Scientist: The target is the periplasmic divalent cation tolerance protein from Myceligenerans xiligouense.

Target sequence: MEGRADPGLVQVTSMFDDEAAALELAEGAVQARLAASAQVEGPITSVYRLEGEIHREREWRLVLKTRPALVDHLVLHVRALHTCDVPEIIVTPIVGAGIEYAAWATGGHDEPTRRTARSPGALS

Starting minibinder: GEIEVKVTEEQRKILVDALLKYLNSPESKEDPEAAKLLRGIYMVLNRGYKTYVIDKDGNVKAKN

In silico complex, binder last:
């Protein structure tokens, strides 16, 4: 039975109060090959208690998929571009993924020389 | 005008590492204008570019 297999992927998420900042960080992470893909979702309403009061803030969530070996570097990347002192950065295991997607996400997009990687025209 | 800076691949790797460490340090919070500039440079160099341009407003862009 094809069940959940460890796909070799983790998800890193962070919250931003500025959509453009989240997008810039997402694009930077993918272009630097720190993440296989990134999504920016929002606006979302964040609700939290601070100093006895309930606050509602408009935020954007950055979602990054990457390999465990890159997590530390990716977290530093996210922290370096964050605007607050203590950003929310959470790493979540991915317990399963489709076989073809996982292969792409863990190496297919990043490998410079796979058997089919010599398609320079396809990269233009 | 604009300031253009070119680095070698070896210099790029050194700068990326140093910039990332600085931006994650407490010292970067003491000078927000400097941190903004260095973050711009980090973003360009970390993406693999070896030439960047700083415009008259302090914005950093990749060249090429």
């Amino acid at each position: 039975m094809e069940g959940r297999a460890d796909p070799g992927l983790v998800q890193v998420t962070s919250m931003f109060d500025d959509e453009a900042a989240a997008l810039e960080l997402a694009e930077g992470a993918v272009q630097a090959r720190l993440a296989a893909s990134a999504q920016v979702e929002g606006p979302i309403t964040s609700v939290y208690r601070l100093e006895g009061e309930i606050h509602r803030e408009r935020e954007w969530r950055l979602v990054l998929k990457t390999r465990p070996a890159l997590v530390d570097h990716l977290v530093l990347h996210v922290r370096a571009l964050h605007t607050c002192d203590v950003p929310e950065i959470i790493v979540t295991p991915i317990v399963g993924a489709g076989i073809e997607y996982a292969a792409w996400a863990t190496g297919g997009h990043d490998e410079p020389t796979r058997r089919t990687a010599r398609s320079p025209g396809a990269l233009s | 005008g604009e300031i253009e800076v070119k680095v070698t691949e070896e210099q790029r790797k050194i700068l990326v590492d140093a910039l990332l460490k600085y931006l994650n340090s407490p010292e970067s919070k003491e000078d927000p204008e400097a941190a903004k500039l260095l973050r711009g440079i980090y973003m360009v160099l970390n993406r693999g570019y070896k030439t960047y341009v700083i415009d008259k407003d302090g914005n950093v862009k990749a060249k090429n």

Colleague: Every structure and outcome here is a computational prediction, with nothing measured at the bench.

Scientist: In the first round, does the binder gain or lose predicted affinity with N24M/N46V?

Colleague: It loses predicted affinity, so the starting design stays. In the binder's first helix, N24 lies against target L76 and hydrogen bonds to its backbone and to target R79. Binder N46, in the third helix, only grazes target A32, L34 and H77. The variant has no reliable placement on the target. Methionine cannot reproduce asparagine's hydrogen bonds, a plausible cause, though valine may contribute.

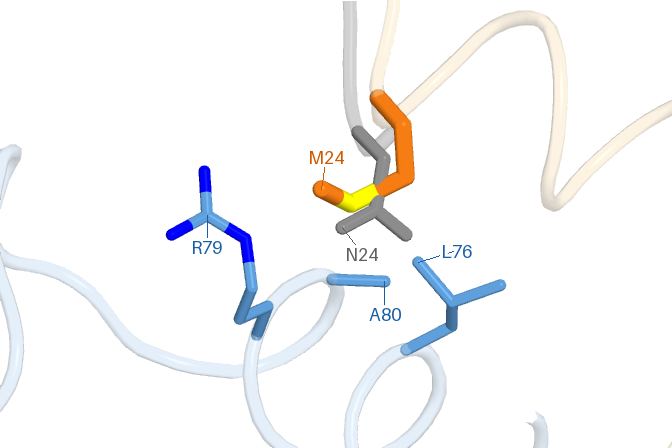
N24M beside target L76, R79 and A80, with the old side chain gray, the new one orange and target residues blue, as in all close-ups. Here and below, any dashes link polar atoms that lie close in one sampled model; some don't hold up in repeat predictions, and the text doesn't count them.

Scientist: Would you rate L20A positive, negative or null for predicted affinity?

Colleague: Negative, most likely, and it is dropped. Binder L20, a turn before N24, rests against target L76. With alanine, no convincing complex emerges, which suggests that a methyl group is too small to maintain this hydrophobic contact.

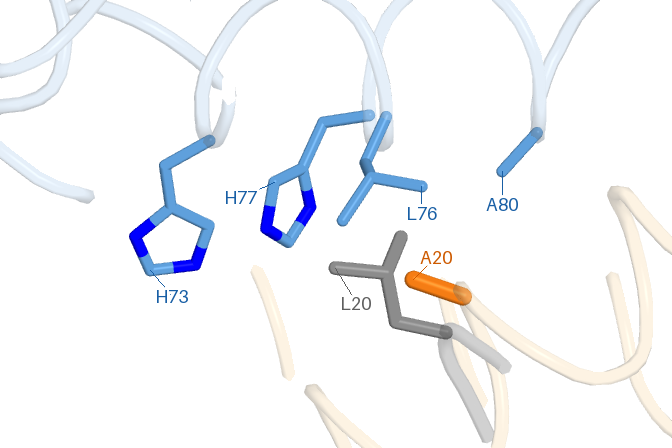
L20A with target H73, L76, H77 and A80.

Scientist: Does M43R/N46I make a better or a worse binder in the predictions?

Colleague: A far better predicted binder, and it becomes the best design so far. In the third helix, binder M43 lay against target E24, H77 and L81. Arginine gives up H77 but keeps the others and forms a salt bridge with E24. Its long stem suits the leucine, and its positive tip suits the glutamate. Binder I46 now settles against target A32 and H77, which asparagine only brushed. The replacements come together, so neither can take sole credit.

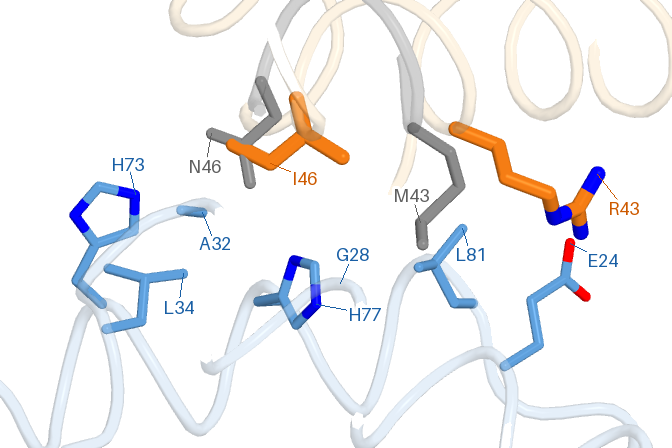
M43R/N46I among target E24, A32, H77 and L81.

Scientist: From that design, should I expect R43K/I46T to boost binding?

Colleague: No, expect a decline, so R43 and I46 stay. Binder K43 keeps the salt bridge to target E24 and the contact with L81, but no longer packs against the glutamate. Binder T46 only skims target Q31 and A32, and binder R39 loses its hydrogen bond to the target's A80 backbone. Keeping a positive charge at 43 apparently does not suffice in this pair.

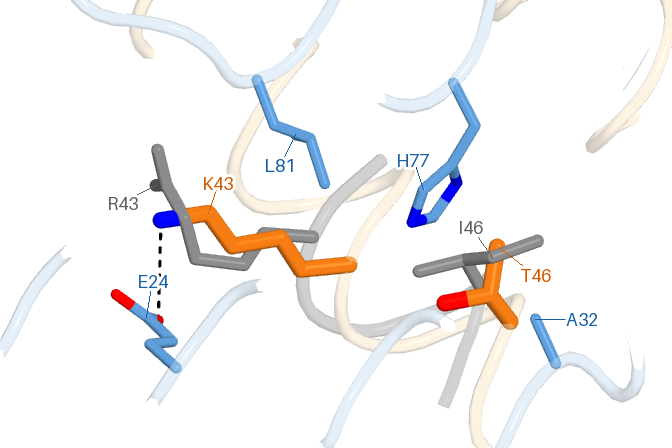
R43K/I46T with target E24, A32, H77 and L81.

Scientist: Does N24T gain or lose predicted affinity against the best design so far?

Colleague: It loses a great deal of predicted affinity and is set aside. Binder T24 touches target L76, R79 and A80, and there is a backbone hydrogen bond with R79. However, asparagine's bond to the L76 backbone is gone. I infer that the placement of the amide matters more here than simply being polar.

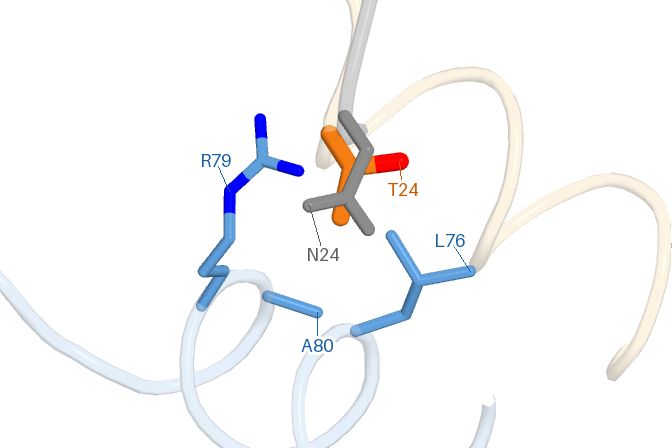
N24T next to target L76, R79 and A80.

Scientist: How does N24Q rate for predicted affinity?

Colleague: Strongly negative, most likely, so asparagine stays. Glutamine offers the same amide one carbon farther out, yet the binder no longer docks convincingly. Bonding to both the target's L76 backbone and R79 seems to need asparagine's particular reach.

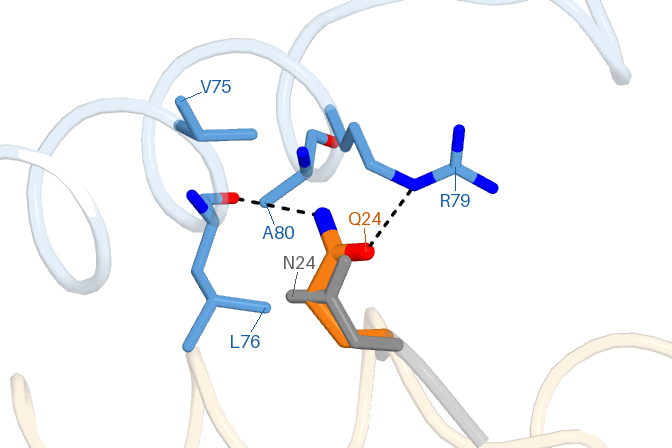
N24Q near target V75, L76, R79 and A80.

Scientist: Is L20A, now on the design carrying R43 and I46, predicted to make a better or worse binder?

Colleague: A worse one, in the prediction, and leucine stays. This time binder A20 does sit against target L76 and H77. Binder D17 gains hydrogen bonds to target H73 and H77, and binder R39 reaches target T83, but binder I46 loses A32 and H77. The smaller side chain may let the binder shift, and the new contacts do not compensate.

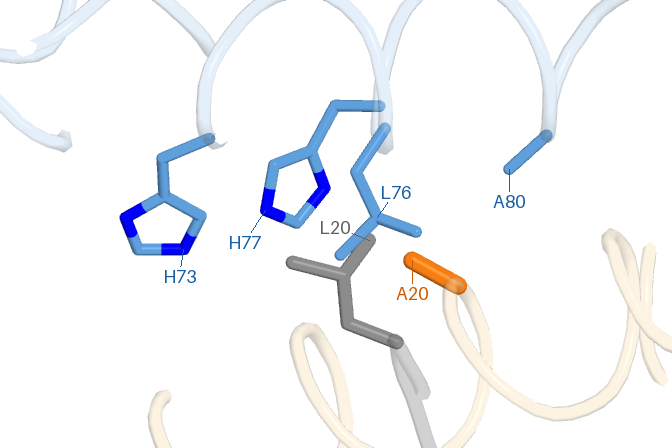
L20A in the R43/I46 design, with target H73, L76, H77 and A80.

Scientist: Should I expect a boost in binding from K29N/R39E?

Colleague: No, expect a steep decline, and neither is kept. Binder K29, in the second helix, hardly reaches target D85. Binder R39, in the third, hydrogen bonds to the target's A80 backbone and lies against L81. The variant finds no dependable binding position. Glutamate cannot donate a hydrogen bond to a backbone carbonyl, making it the likelier cause, though the pair leaves that open.

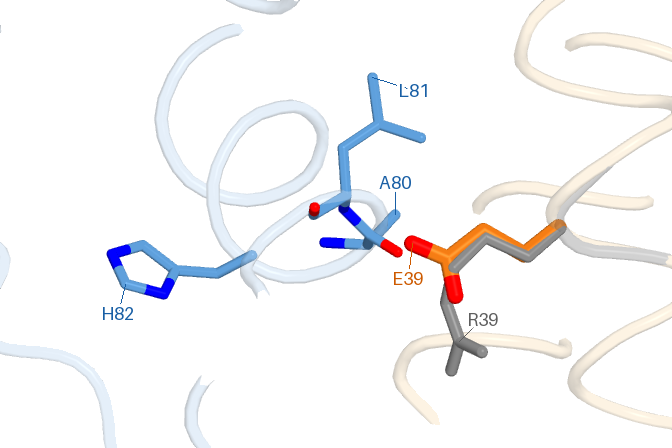
R39E, with the variant laid onto the earlier design's pose, near target A80, L81 and H82.

Scientist: Is predicted affinity gained or lost with L20W/R47Q?

Colleague: Much of the predicted affinity is lost, and both are discarded. Binder R47, in the third helix, forms a salt bridge with target E27 and lies across G28 and Q31. Glutamine removes that charge, while tryptophan may crowd the spot where binder L20 meets target L76. With no trustworthy complex to inspect, either could be responsible.

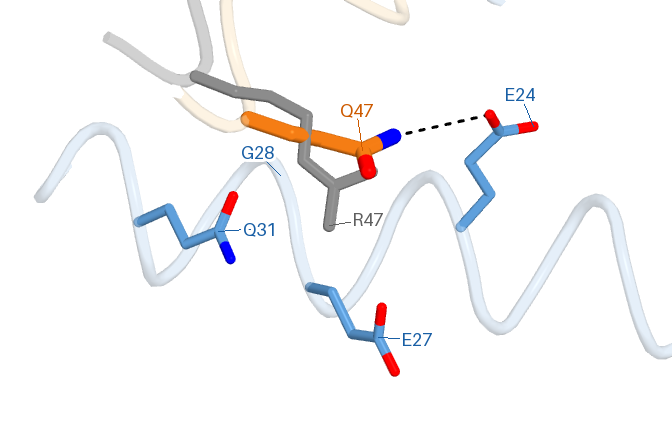
R47Q with target E24, E27, G28 and Q31.

Scientist: Positive, negative or null for predicted affinity: R43Q/I46D?

Colleague: Negative, most likely, so the best design so far stands. Binder Q43 still touches target L81 but loses the salt bridge to E24. Binder D46 trades isoleucine's packing on target A32 and H77 for a hydrogen bond to H77, and binder Y49 gains one to target Q31. Those bonds may not repay the loss of a positive charge beside the target's glutamates.

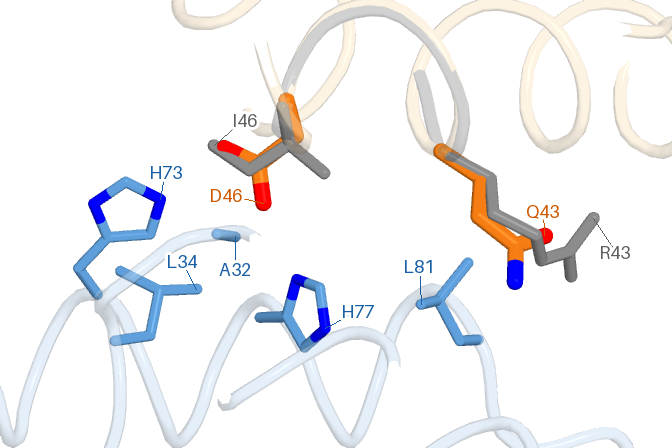
R43Q/I46D, with the old binder laid onto the new pose, near target A32, H77 and L81.

Scientist: Would N24E/K29R give a better or worse predicted binder?

Colleague: A far worse one by prediction, and it goes no further. No credible complex forms. Glutamate at binder position 24 might seem a partner for target R79, but it is longer than asparagine and cannot donate to the target's L76 backbone. That fits the earlier replacements there, although lengthening binder K29 near target D85 could also matter.

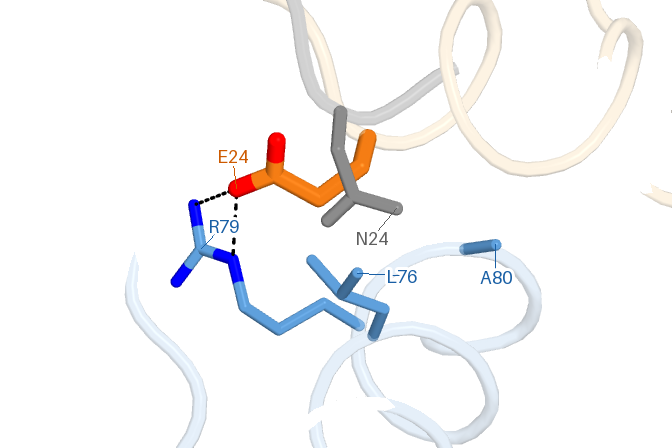
N24E beside target L76, R79 and A80.

Scientist: Should L20E be expected to boost binding?

Colleague: No, a sharp decline is expected, so L20 remains. The leucine's contact with target L76 is hydrophobic, and the glutamate variant has no well-defined place on the target. Burying a carboxylate there would probably cost it favorable contact with water.

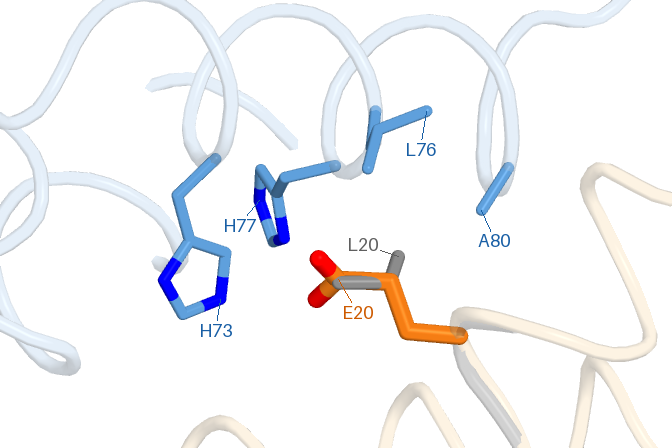
L20E, with the variant laid onto the earlier design's pose, near target H73, L76, H77 and A80.

Scientist: Does R39K/R47D gain or lose affinity in the prediction?

Colleague: It loses predicted affinity, and both arginines stay. Binder K39 still meets target L81 but misses the A80 backbone. Binder D47 keeps only target Q31, giving up G28 and the salt bridge to E27, and binder R43 stops packing against target E24. Lysine's shorter reach and an acid facing an acidic patch could each contribute.

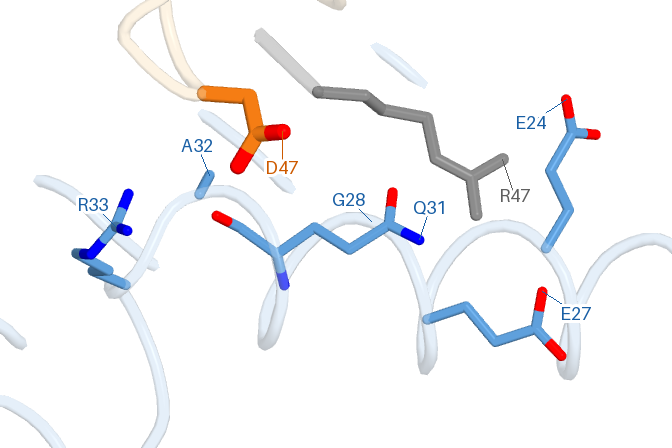
R47D among target E24, E27, G28 and Q31.

Scientist: How would you rate R39M/I46Q for predicted affinity?

Colleague: Very negative, most likely, and it is not carried forward. The binder's placement becomes uncertain. Methionine could in principle cover target L81 as binder R39 does, but cannot replace its hydrogen bond to the A80 backbone. Glutamine also puts a longer, polar side chain where binder I46 meets target A32 and H77, so the cause is unresolved.

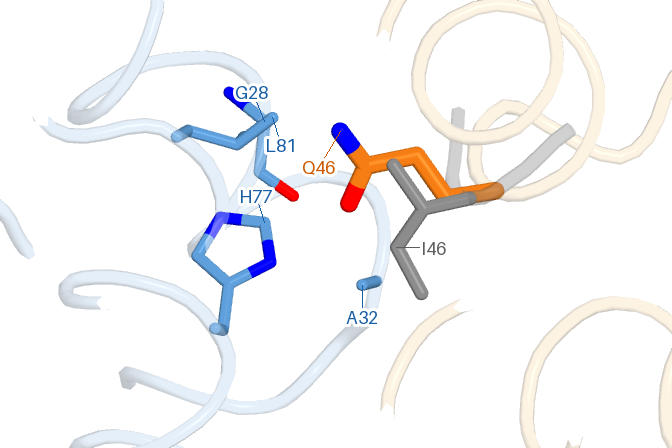
I46Q with target G28, A32, H77 and L81.

Scientist: Is the binder modelled as better or worse with L20F?

Colleague: It is modelled as far worse, so leucine is retained. Phenylalanine is hydrophobic too, yet it yields no convincing complex. Taken with alanine and glutamate, this suggests that the spot beside target L76 needs leucine's size and shape as well as its nonpolar character.

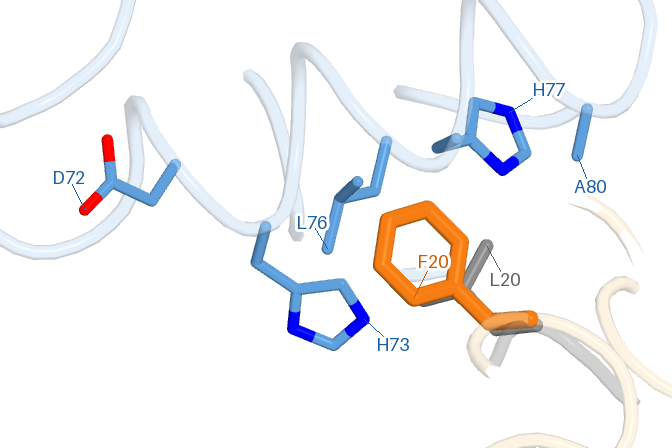
L20F, with the variant laid onto the earlier design's pose, near target H73, L76, H77 and A80.

Scientist: Should I expect P32K/K50T to boost binding?

Colleague: Yes, a boost is likely, and this is now the best design so far. Binder position 32 is in the third helix and 50 is in a loop. Neither touches the target consistently, before or after, so the contacts do not explain the result. An effect on the binder's own fold is possible, but that is conjecture.

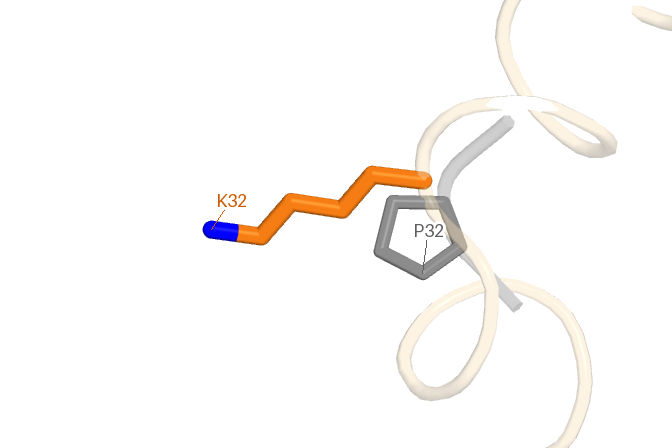
P32K on the binder, with no target residue close enough to be drawn.

Scientist: From there, does L23N/R39P gain or lose predicted affinity?

Colleague: It loses predicted affinity heavily, and both are dropped. Binder L23, in the first helix, rests on target A80, whose backbone accepts the hydrogen bond from binder R39. The variant settles into no reliable arrangement. Asparagine makes a hydrophobic contact polar, while proline removes the bond and may distort the third helix, so either could explain it.

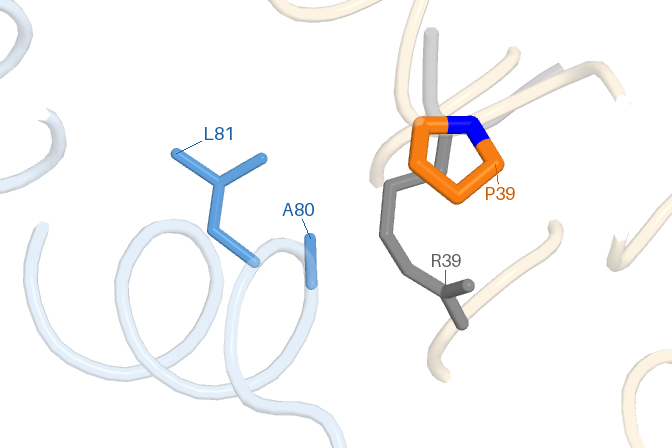
R39P, with the variant laid onto the earlier design's pose, near target A80 and L81.

Scientist: What is your rating of L20M/N24Y for predicted affinity?

Colleague: Strongly negative, most likely, leaving the best design so far unchanged. Both original binder residues touch target L76, and the variant has no dependable fit. Tyrosine is probably too large to make asparagine's bonds to the L76 backbone and R79. Whether methionine alone would serve at 20 remains unknown.

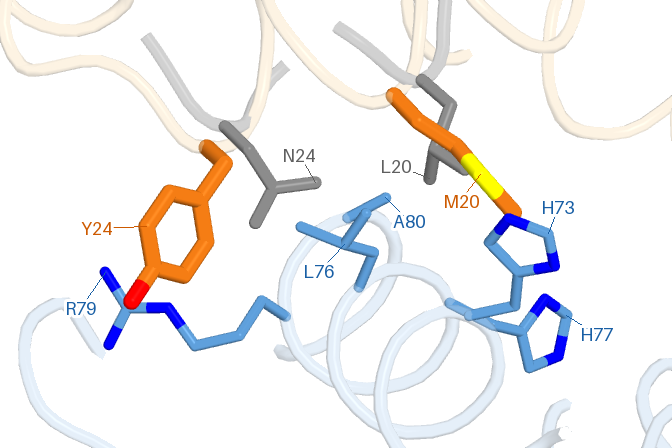
L20M/N24Y among target H73, L76, H77, R79 and A80.

Scientist: Does I46S make a better or worse binder, as predicted?

Colleague: A better predicted binder, and serine is kept. Binder I46 pressed against target A32 and H77, whereas serine only brushes them. Meanwhile binder Y49, in a loop, regains a hydrogen bond to target Q31. A small side chain may let this end settle differently, though that bond also appeared with R43Q/I46D, so it is no guarantee. Isoleucine's packing appears dispensable in this design.

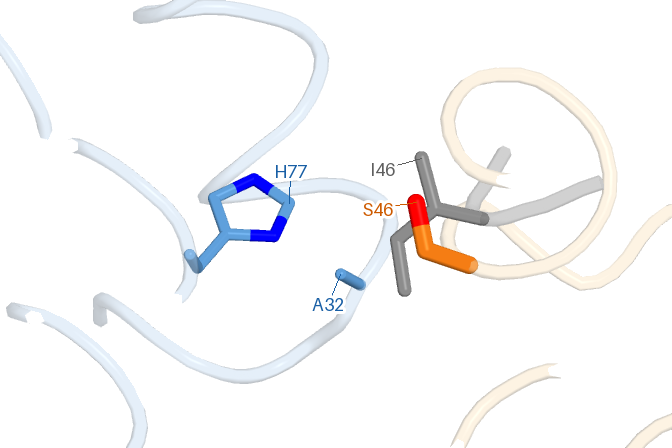
I46S beside target A32 and H77.

Scientist: Which design comes out best overall?

Colleague: That one, carrying P32K/M43R/N46S/K50T relative to the start. It is predicted to bind far better than the starting design, with a confidently modelled interface.

Final sequence: GEIEVKVTEEQRKILVDALLKYLNSPESKEDKEAAKLLRGIYRVLSRGYTTYVIDKDGNVKAKN

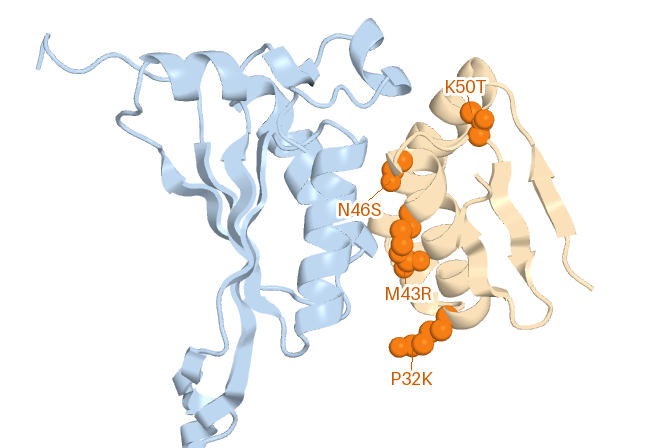
The whole final complex, with the target pale blue, the binder pale orange and side chains that differ from the start as orange spheres.

Scientist: What does this target want from a binder?

Colleague: On the binder's first helix, the predictions favor leucine at 20 against target L76, and asparagine at 24 bonding to the L76 backbone and R79. Every variant changing either fares worse. Binder L23 supplies a hydrophobic contact with target A80, though it is never changed alone.

On the third helix, they favor arginines: binder R39 for the target's A80 backbone and L81, R43 for E24 and L81, and R47, which in the final complex bonds to E24 and lies across G28 and Q31. That evidence comes from paired replacements. Binder Y42 hydrogen bonds to target H77 and covers L81, and Y49 bonds to target Q31, but neither is varied. At 46, small serine is preferred to isoleucine, and K32/T50 help as a pair without steady contact.

The predictions argue against shrinking, charging or putting an aromatic ring at binder position 20, altering the amide's reach at 24, removing the hydrogen bond donor at 39, and facing the target's glutamates with neutral or acidic residues at 43 and 47.